Refining a minibinder against RimM

The target, ribosome maturation factor RimM from Pseudomonadota: MTERKQGAARPLNRPLVQPQGEPQKACKLPAALLYADPLPEDLVEVGYIGAAYGIRGWIKVLPHADDASALLHARRWWLLAPPQAGLVAADASRAQPVCVKIAQSREHSGTVVAQASGVADRNLAEALKGRRVWIRRADFPAPEEDEFYWVDLIGCTVSNEQGELLGEVSGLIDNGAHQILQVACVLPDGKAGERLIPFVDAFLRSVDTAGKRIVVDWGLDY

The starting binder, 65 residues long: QSMLDIVIEKFLNNKISPLTFFRVLHAFGYSFKEVLKRIPEKYRERFKKARKKSQEKLGFFLRDQ

In silico complex, binder last:
Amino acid sequence: MTERKQGAARPLNRPLVQPQGEPQKACKLPAALLYADPLPEDLVEVGYIGAAYGIRGWIKVLPHADDASALLHARRWWLLAPPQAGLVAADASRAQPVCVKIAQSREHSGTVVAQASGVADRNLAEALKGRRVWIRRADFPAPEEDEFYWVDLIGCTVSNEQGELLGEVSGLIDNGAHQILQVACVLPDGKAGERLIPFVDAFLRSVDTAGKRIVVDWGLDY
Amino acid sequence: QSMLDIVIEKFLNNKISPLTFFRVLHAFGYSFKEVLKRIPEKYRERFKKARKKSQEKLGFFLRDQ
Repeated sequence: MTERKQGAARPLNRPLVQPQGEPQKACKLPAALLYADPLPEDLVEVGYIGAAYGIRGWIKVLPHADDASALLHARRWWLLAPPQAGLVAADASRAQPVCVKIAQSREHSGTVVAQASGVADRNLAEALKGRRVWIRRADFPAPEEDEFYWVDLIGCTVSNEQGELLGEVSGLIDNGAHQILQVACVLPDGKAGERLIPFVDAFLRSVDTAGKRIVVDWGLDY
Repeated sequence: QSMLDIVIEKFLNNKISPLTFFRVLHAFGYSFKEVLKRIPEKYRERFKKARKKSQEKLGFFLRDQ
């Protein structure tokens, strides 16, 4: 496999703006890792690449919040460069998405360590450091009965049993034990408003994340 | 920042209705005494009045514990 520290003669999609005096800018990812197609529309960011794990090219991922289960389940990850504030993407190949198949993964000390196909040495694993890990929503494990991913609740319309529209889910307030839907609405004065609806069986009548529709026991005048 | 403090702040700033406020408190099992302790003195009579009116409409009581 191609070693890092390729000379400047190795082709990169040379961005015009990268300073010429920068060392180490000739590093190149194997073409087999680069993803040239349009990105899937259902990608969810679930973590970021930390340091290489060991000498055999395993990668360490720091999961966001409770996203370790998606990392452990999914067999394909998109590794995208982080947003670059105030900087043009001077090296287009470093900005190009990477897509890897995951041969195996496991939890390790609050992180996830994974063996990605085509990433077989420490130097290549280190070249991926800092990239954000994205997984297709379709590749998440099936939720348990009466469990819902918060990403699936966002954007659902919320109506009551009388058919009245209450708004659209814009977020959740979550303390670990309890969750409240934040439902964006338009108040009578025409200004943006917000309803708070506890995400509990007492008030939920149906939750259809595929259809983006939630029905609750909640009044318009609440 | 606790969830209860967030909900109280929204109630006191008129960002949510009293009916919403008391349904949230009841759904999560907050007691009247728990909530009263967190409400500044100048708002306590407003809170008690809102409780009485909301209980008539909602048909439940917060437990006093």

The site spans RimM strands and loops, with a hydrophobic surface that includes I173, I180, L196, P198, F203, W218 and Y222, and acidic residues such as E194 and D221 alongside. The binder meets it with its first two helices and the loop between them. All structures and outcomes here are computed, not measured. Each design is compared with the template, the best binder so far, and substitutions are always in the binder.

Would R23M hurt how this binder sticks to the target?

Prediction: No, it should help. In helix 2, R23 lies against RimM's F203, W218 and Y222 and forms a salt bridge and hydrogen bond with D217. Methionine keeps only the aromatic contacts, and binder A27 loses touch with F203. An uncharged, flexible chain probably suits these rings well enough to outweigh the losses. R23M joins the template.

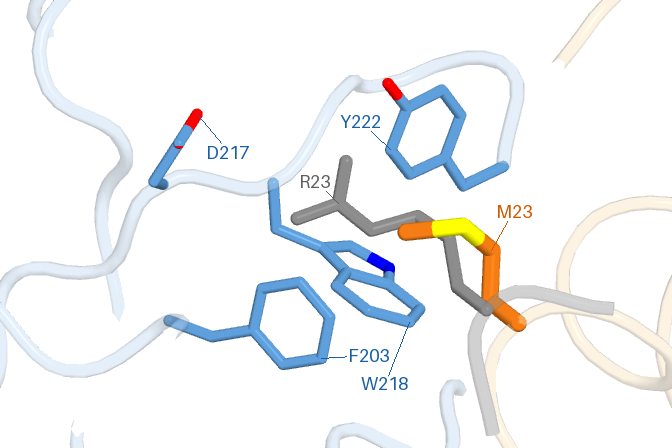
R23M, with the old side chain in gray, the new in orange, and RimM's F203, D217, W218 and Y222 in blue. These views use one predicted model apiece and draw its polar contacts as dashes; the description keeps to bonds found in a majority of the models.

True or false: the Y30H variant is expected to bind less tightly than the template.

Prediction: False; binding is roughly equal. Loop residue Y30 only grazes RimM's N175, and histidine makes no lasting contact, so little seems to be at stake. The template keeps Y30.

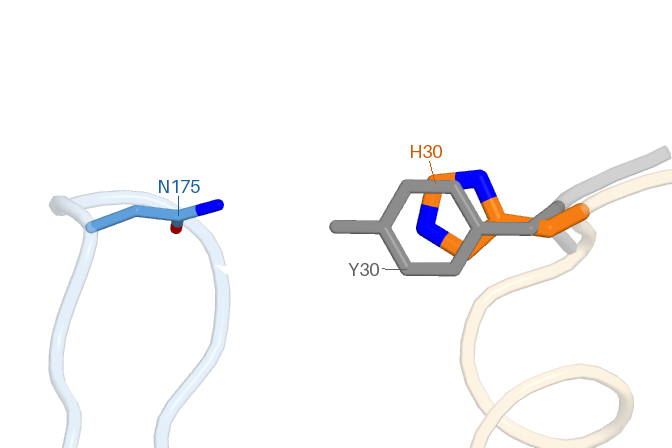
Y30H beside RimM's N175.

Which better describes the modelled I16M variant: a stronger binder than the template, or a weaker one?

Prediction: A much weaker one. Either loop residue rests on RimM's L196, but with methionine, binder K10 loses its salt bridge to E194 and binder M3 its contact with D174. Compact, branched isoleucine may seat the binder more precisely, and it stays.

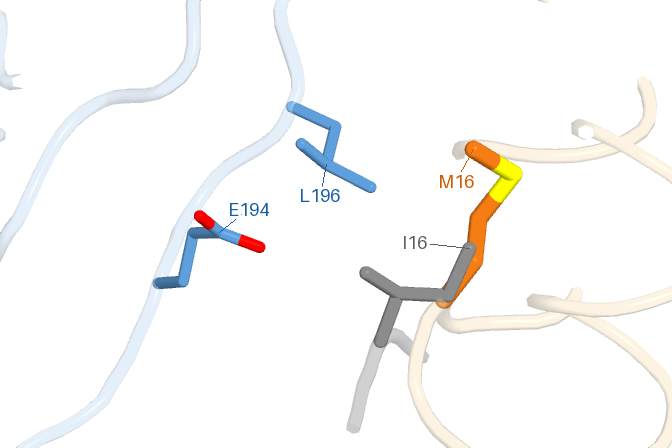
I16M with RimM's E194 and L196.

Would the F28L variant be expected to bind better or worse than the template?

Prediction: Far worse. F28 in helix 2 spans RimM's H178, I180, P198 and V200, whereas leucine reaches only H178 and I180. Binder A27 regains RimM's F203, but that apparently cannot replace the broad ring. F28 stays.

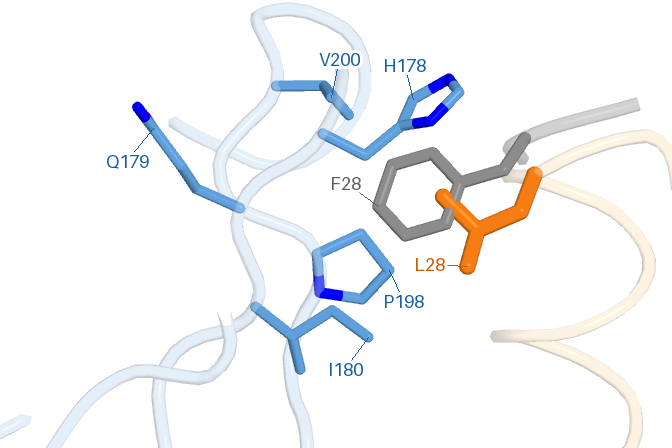
F28L among RimM's H178, I180, P198 and V200.

Evaluate I6D: is it predicted to be a better binder, a worse binder, or equivalent?

Prediction: A far worse binder. I6 in helix 1 sits against RimM's I173, and with aspartate the binder cannot be placed reliably. Forcing a charge against a hydrophobic side chain is the likely cost. I6 stays.

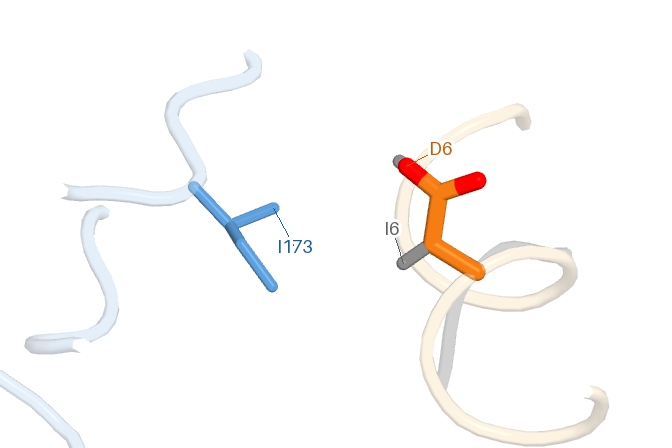
I6D next to RimM's I173.

Would M3L hurt the binder's hold on the target?

Prediction: No, likely no real effect. M3 in helix 1 touches RimM's I173, D174, N175, H178 and I180, and leucine keeps all but D174. A similarly sized hydrophobic chain seems sufficient. The template retains M3.

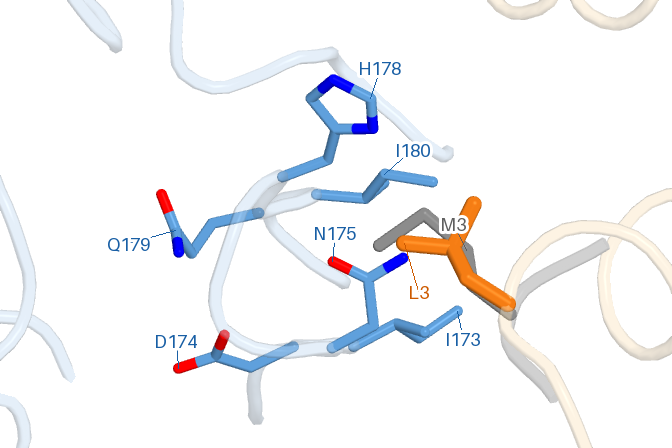
M3L with RimM's I173, D174, N175, H178 and I180.

True or false: a design combining S17W, T20V, A27I and F28D is expected to bind less tightly than the template.

Prediction: True, far less tightly. In the template, loop residue S17 brushes RimM's D221 and Y222, while in helix 2, T20 meets W218, A27 meets P198 and F28 covers the patch around I180. The variant has no dependable placement. Trading the F28 ring for a charge is a plausible cause, but no substitution is isolated, and none is kept.

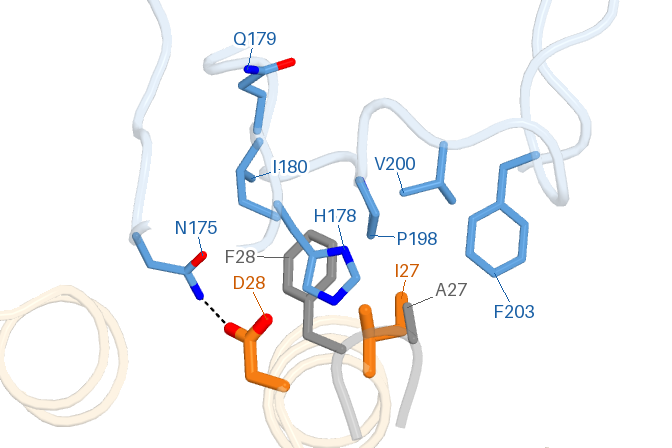
F28D and A27I near RimM's H178, I180, P198, V200 and F203.

Is the L19N variant modelled as a stronger binder than the template, or a weaker one?

Prediction: A weaker one. L19 in helix 2 leans on RimM's Y222. Asparagine keeps that contact and hydrogen-bonds to the backbone of D221. Binder A27 and L58 gain RimM's F203 and Y222 respectively, while binder T20 loses W218. In this template, the new bond may not repay the cost of taking an amide out of water. L19 stays.

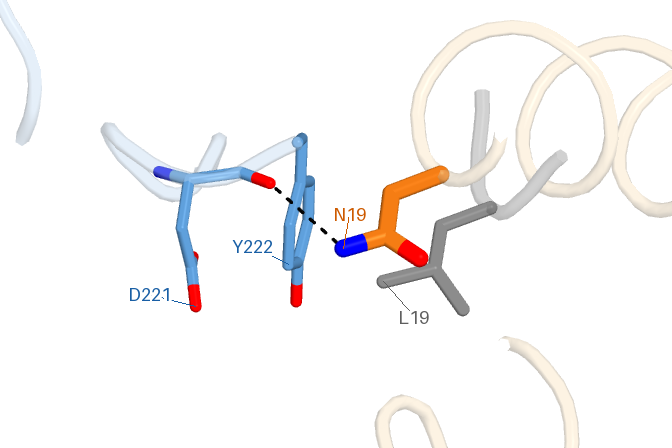
L19N beside RimM's D221 and Y222.

Would the I16Y variant be predicted to bind better or worse than the template?

Prediction: Far worse. Isoleucine fits against RimM's L196, but tyrosine leaves the binder without a convincing bound position. Together with I16M, this suggests little tolerance for longer or bulkier side chains here. I16 stays.

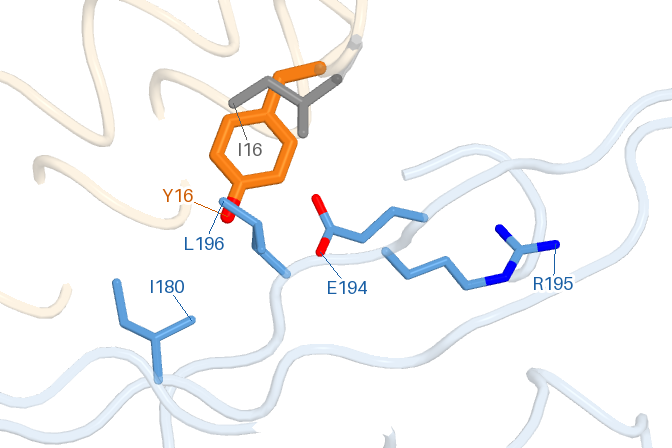
I16Y, laid onto the earlier design's pose, with RimM's I180, E194, R195 and L196.

Evaluate S17V: better, worse or equivalent in computed binding?

Prediction: Far worse. Serine makes only glancing contact with RimM's D221 and Y222, yet with valine no trustworthy complex emerges. The loop may need the hydroxyl, though those slight contacts cannot establish it. The template is unchanged.

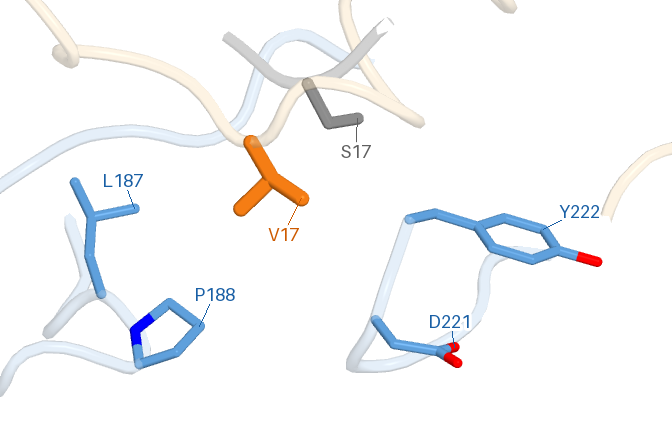
S17V near RimM's L187, P188, D221 and Y222.

Would L19E hurt how this binder sticks to the target?

Prediction: Yes, it is predicted to hurt badly. Glutamate still touches RimM's Y222, and binder A27 and L58 pick up F203 and Y222 respectively, so the contacts do not explain the drop. Repulsion from RimM's nearby D221 might. L19 stays.

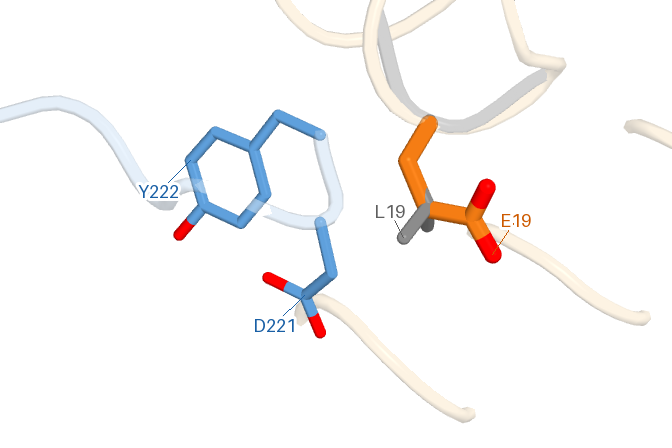
L19E with RimM's D221 and Y222.

True or false: the T20D variant is predicted to bind less tightly than the template.

Prediction: True, by a wide margin. Threonine touches RimM's W218. Aspartate keeps that contact, reaches R195, and hydrogen-bonds to W218 and the L196 backbone. Binder V7 also gains L196, and binder K10 and I16 settle against E194. Partly burying a negative charge may cost more than all these contacts return. The substitution is dropped.

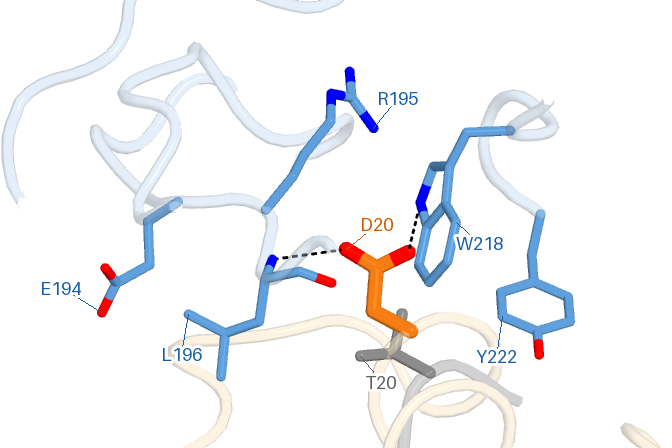
T20D among RimM's E194, R195, L196, W218 and Y222.

Which better describes the modelled S17T variant: a stronger binder than the template, or a weaker one?

Prediction: A stronger binder. Where serine hardly reaches RimM, threonine lies against Y222 and hydrogen-bonds to its backbone. Binder K15 gains a backbone-to-backbone hydrogen bond with RimM's E194, and binder V7 and K10 close onto L196 and E194 respectively, although T20 leaves W218. Since similarly shaped valine fares so poorly, the hydroxyl probably makes the difference. S17T joins the template.

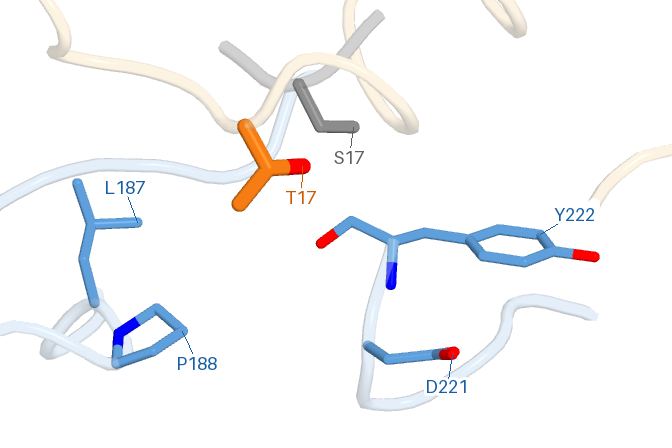
S17T near RimM's L187, P188, D221 and Y222.

Would the V7I variant be expected to bind better or worse than the template?

Prediction: Neither; about the same. V7 in helix 1 now touches RimM's L196. Isoleucine also reaches I180, but the extra contact brings no evident benefit. V7 stays.

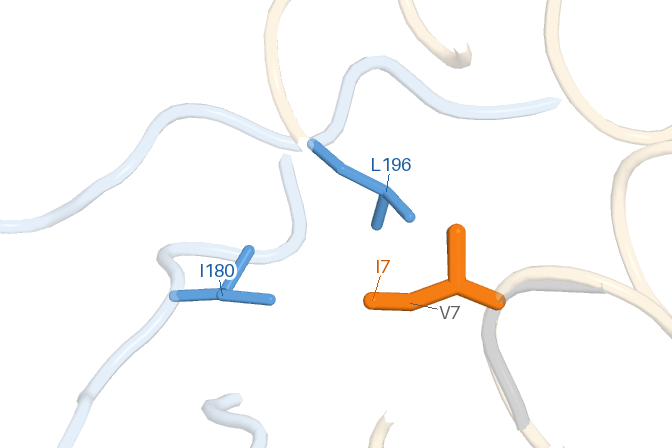
V7I with RimM's I180 and L196.

Evaluate N14G, K15I, T20N and D64E together: better, worse or equivalent in predicted binding?

Prediction: Better. T20 now touches only RimM's L196, whereas asparagine also meets R195 and Y222 and hydrogen-bonds to the L196 backbone, as aspartate can, but without a charge. In the loop, I15 preserves the backbone bond to RimM's E194 and adds packing against it. Position 14 skims RimM's L187 either way, and position 64 has no stable contact. Binder K10 loses its packing against E194, and binder L19 a contact with D221. T20N and K15I are plausible contributors, but neither is tested alone. All four enter the template.

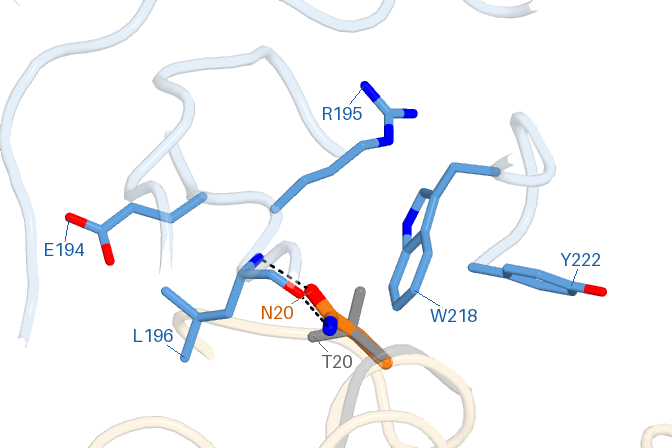
T20N among RimM's E194, R195, L196, W218 and Y222.

Would L19N hurt how this updated template sticks to the target?

Prediction: No, likely no real effect. Asparagine again keeps RimM's Y222 and bonds to the D221 backbone, while binder M23 loses F203. The earlier penalty is gone, perhaps because neighboring binder positions 17 and 20 have changed. A substitution's effect can depend on its surroundings. L19 stays.

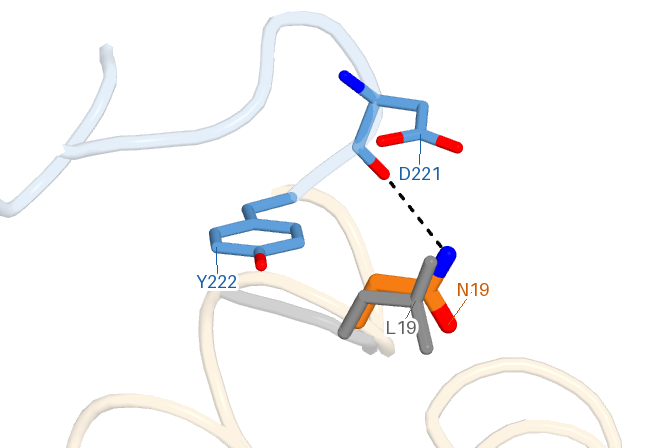
L19N with RimM's D221 and Y222.

True or false: a design combining N20D, F22Y, M23R and S54I is expected to bind less tightly than the template.

Prediction: True, much less tightly. D20 gives up asparagine's contacts for a hydrogen bond to RimM's W218 and sits near the like-charged D221. R23 keeps W218 and touches G219, bonding to its backbone, but leaves F203 and Y222. Binder positions 22 in helix 2 and 54 in helix 4 make no consistent contact either way. Binder T17 loses its bond to Y222, V24 its contact with P198, and L58 its contact with Y222. Earlier designs cast suspicion on N20D and M23R, though the effects cannot be separated here. None is kept.

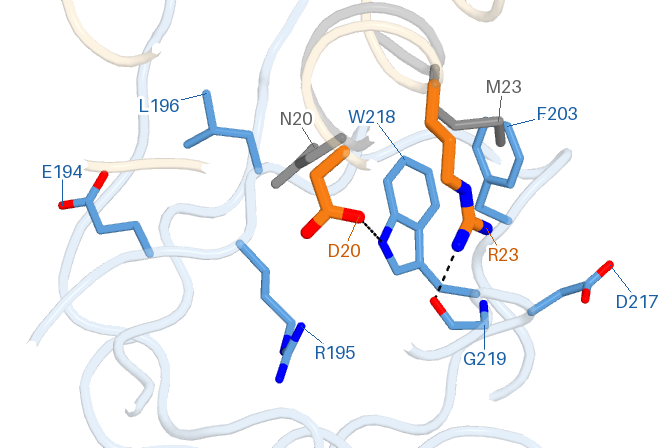
N20D and M23R with RimM's R195, L196, F203, W218 and G219.

The best design overall: QSMLDIVIEKFLNGIITPLNFFMVLHAFGYSFKEVLKRIPEKYRERFKKARKKSQEKLGFFLREQ

It carries N14G, K15I, S17T, T20N, R23M and D64E, and is predicted to bind far better than the starting binder. Its confidently modelled interface also involves helix 4, where K57 forms a salt bridge with RimM's D221 and L58 rests on Y222.

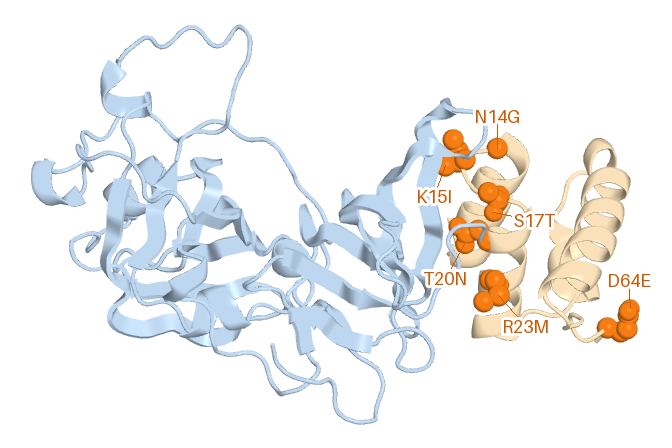
The whole final complex, with RimM in pale blue, the binder in pale orange, and side chains that differ from the start as orange spheres.

What does RimM want from a binder?

The predictions favor a well-fitted hydrophobic face: binder I6 against RimM's I173, compact I16 against L196, the F28 ring across H178, I180 and P198, and methionine at 23 against F203, W218 and Y222. Binder position 3 accepts methionine or leucine, and position 7 valine or isoleucine.

They also favor neutral polar groups that reach RimM's backbone: threonine at 17 bonding to Y222 and, with less direct support, asparagine at 20 bonding to L196. RimM's E194 pairs with binder K10 and the backbone at 15. Leucine serves at 19, where tolerance for asparagine depends on context.

They disfavor acidic residues at binder positions 6, 19 and 20, longer or bulkier side chains at 16, valine at 17, and loss of the ring at 28. Extra contacts alone do not ensure better predicted binding; the side chain's shape and charge must also suit the site.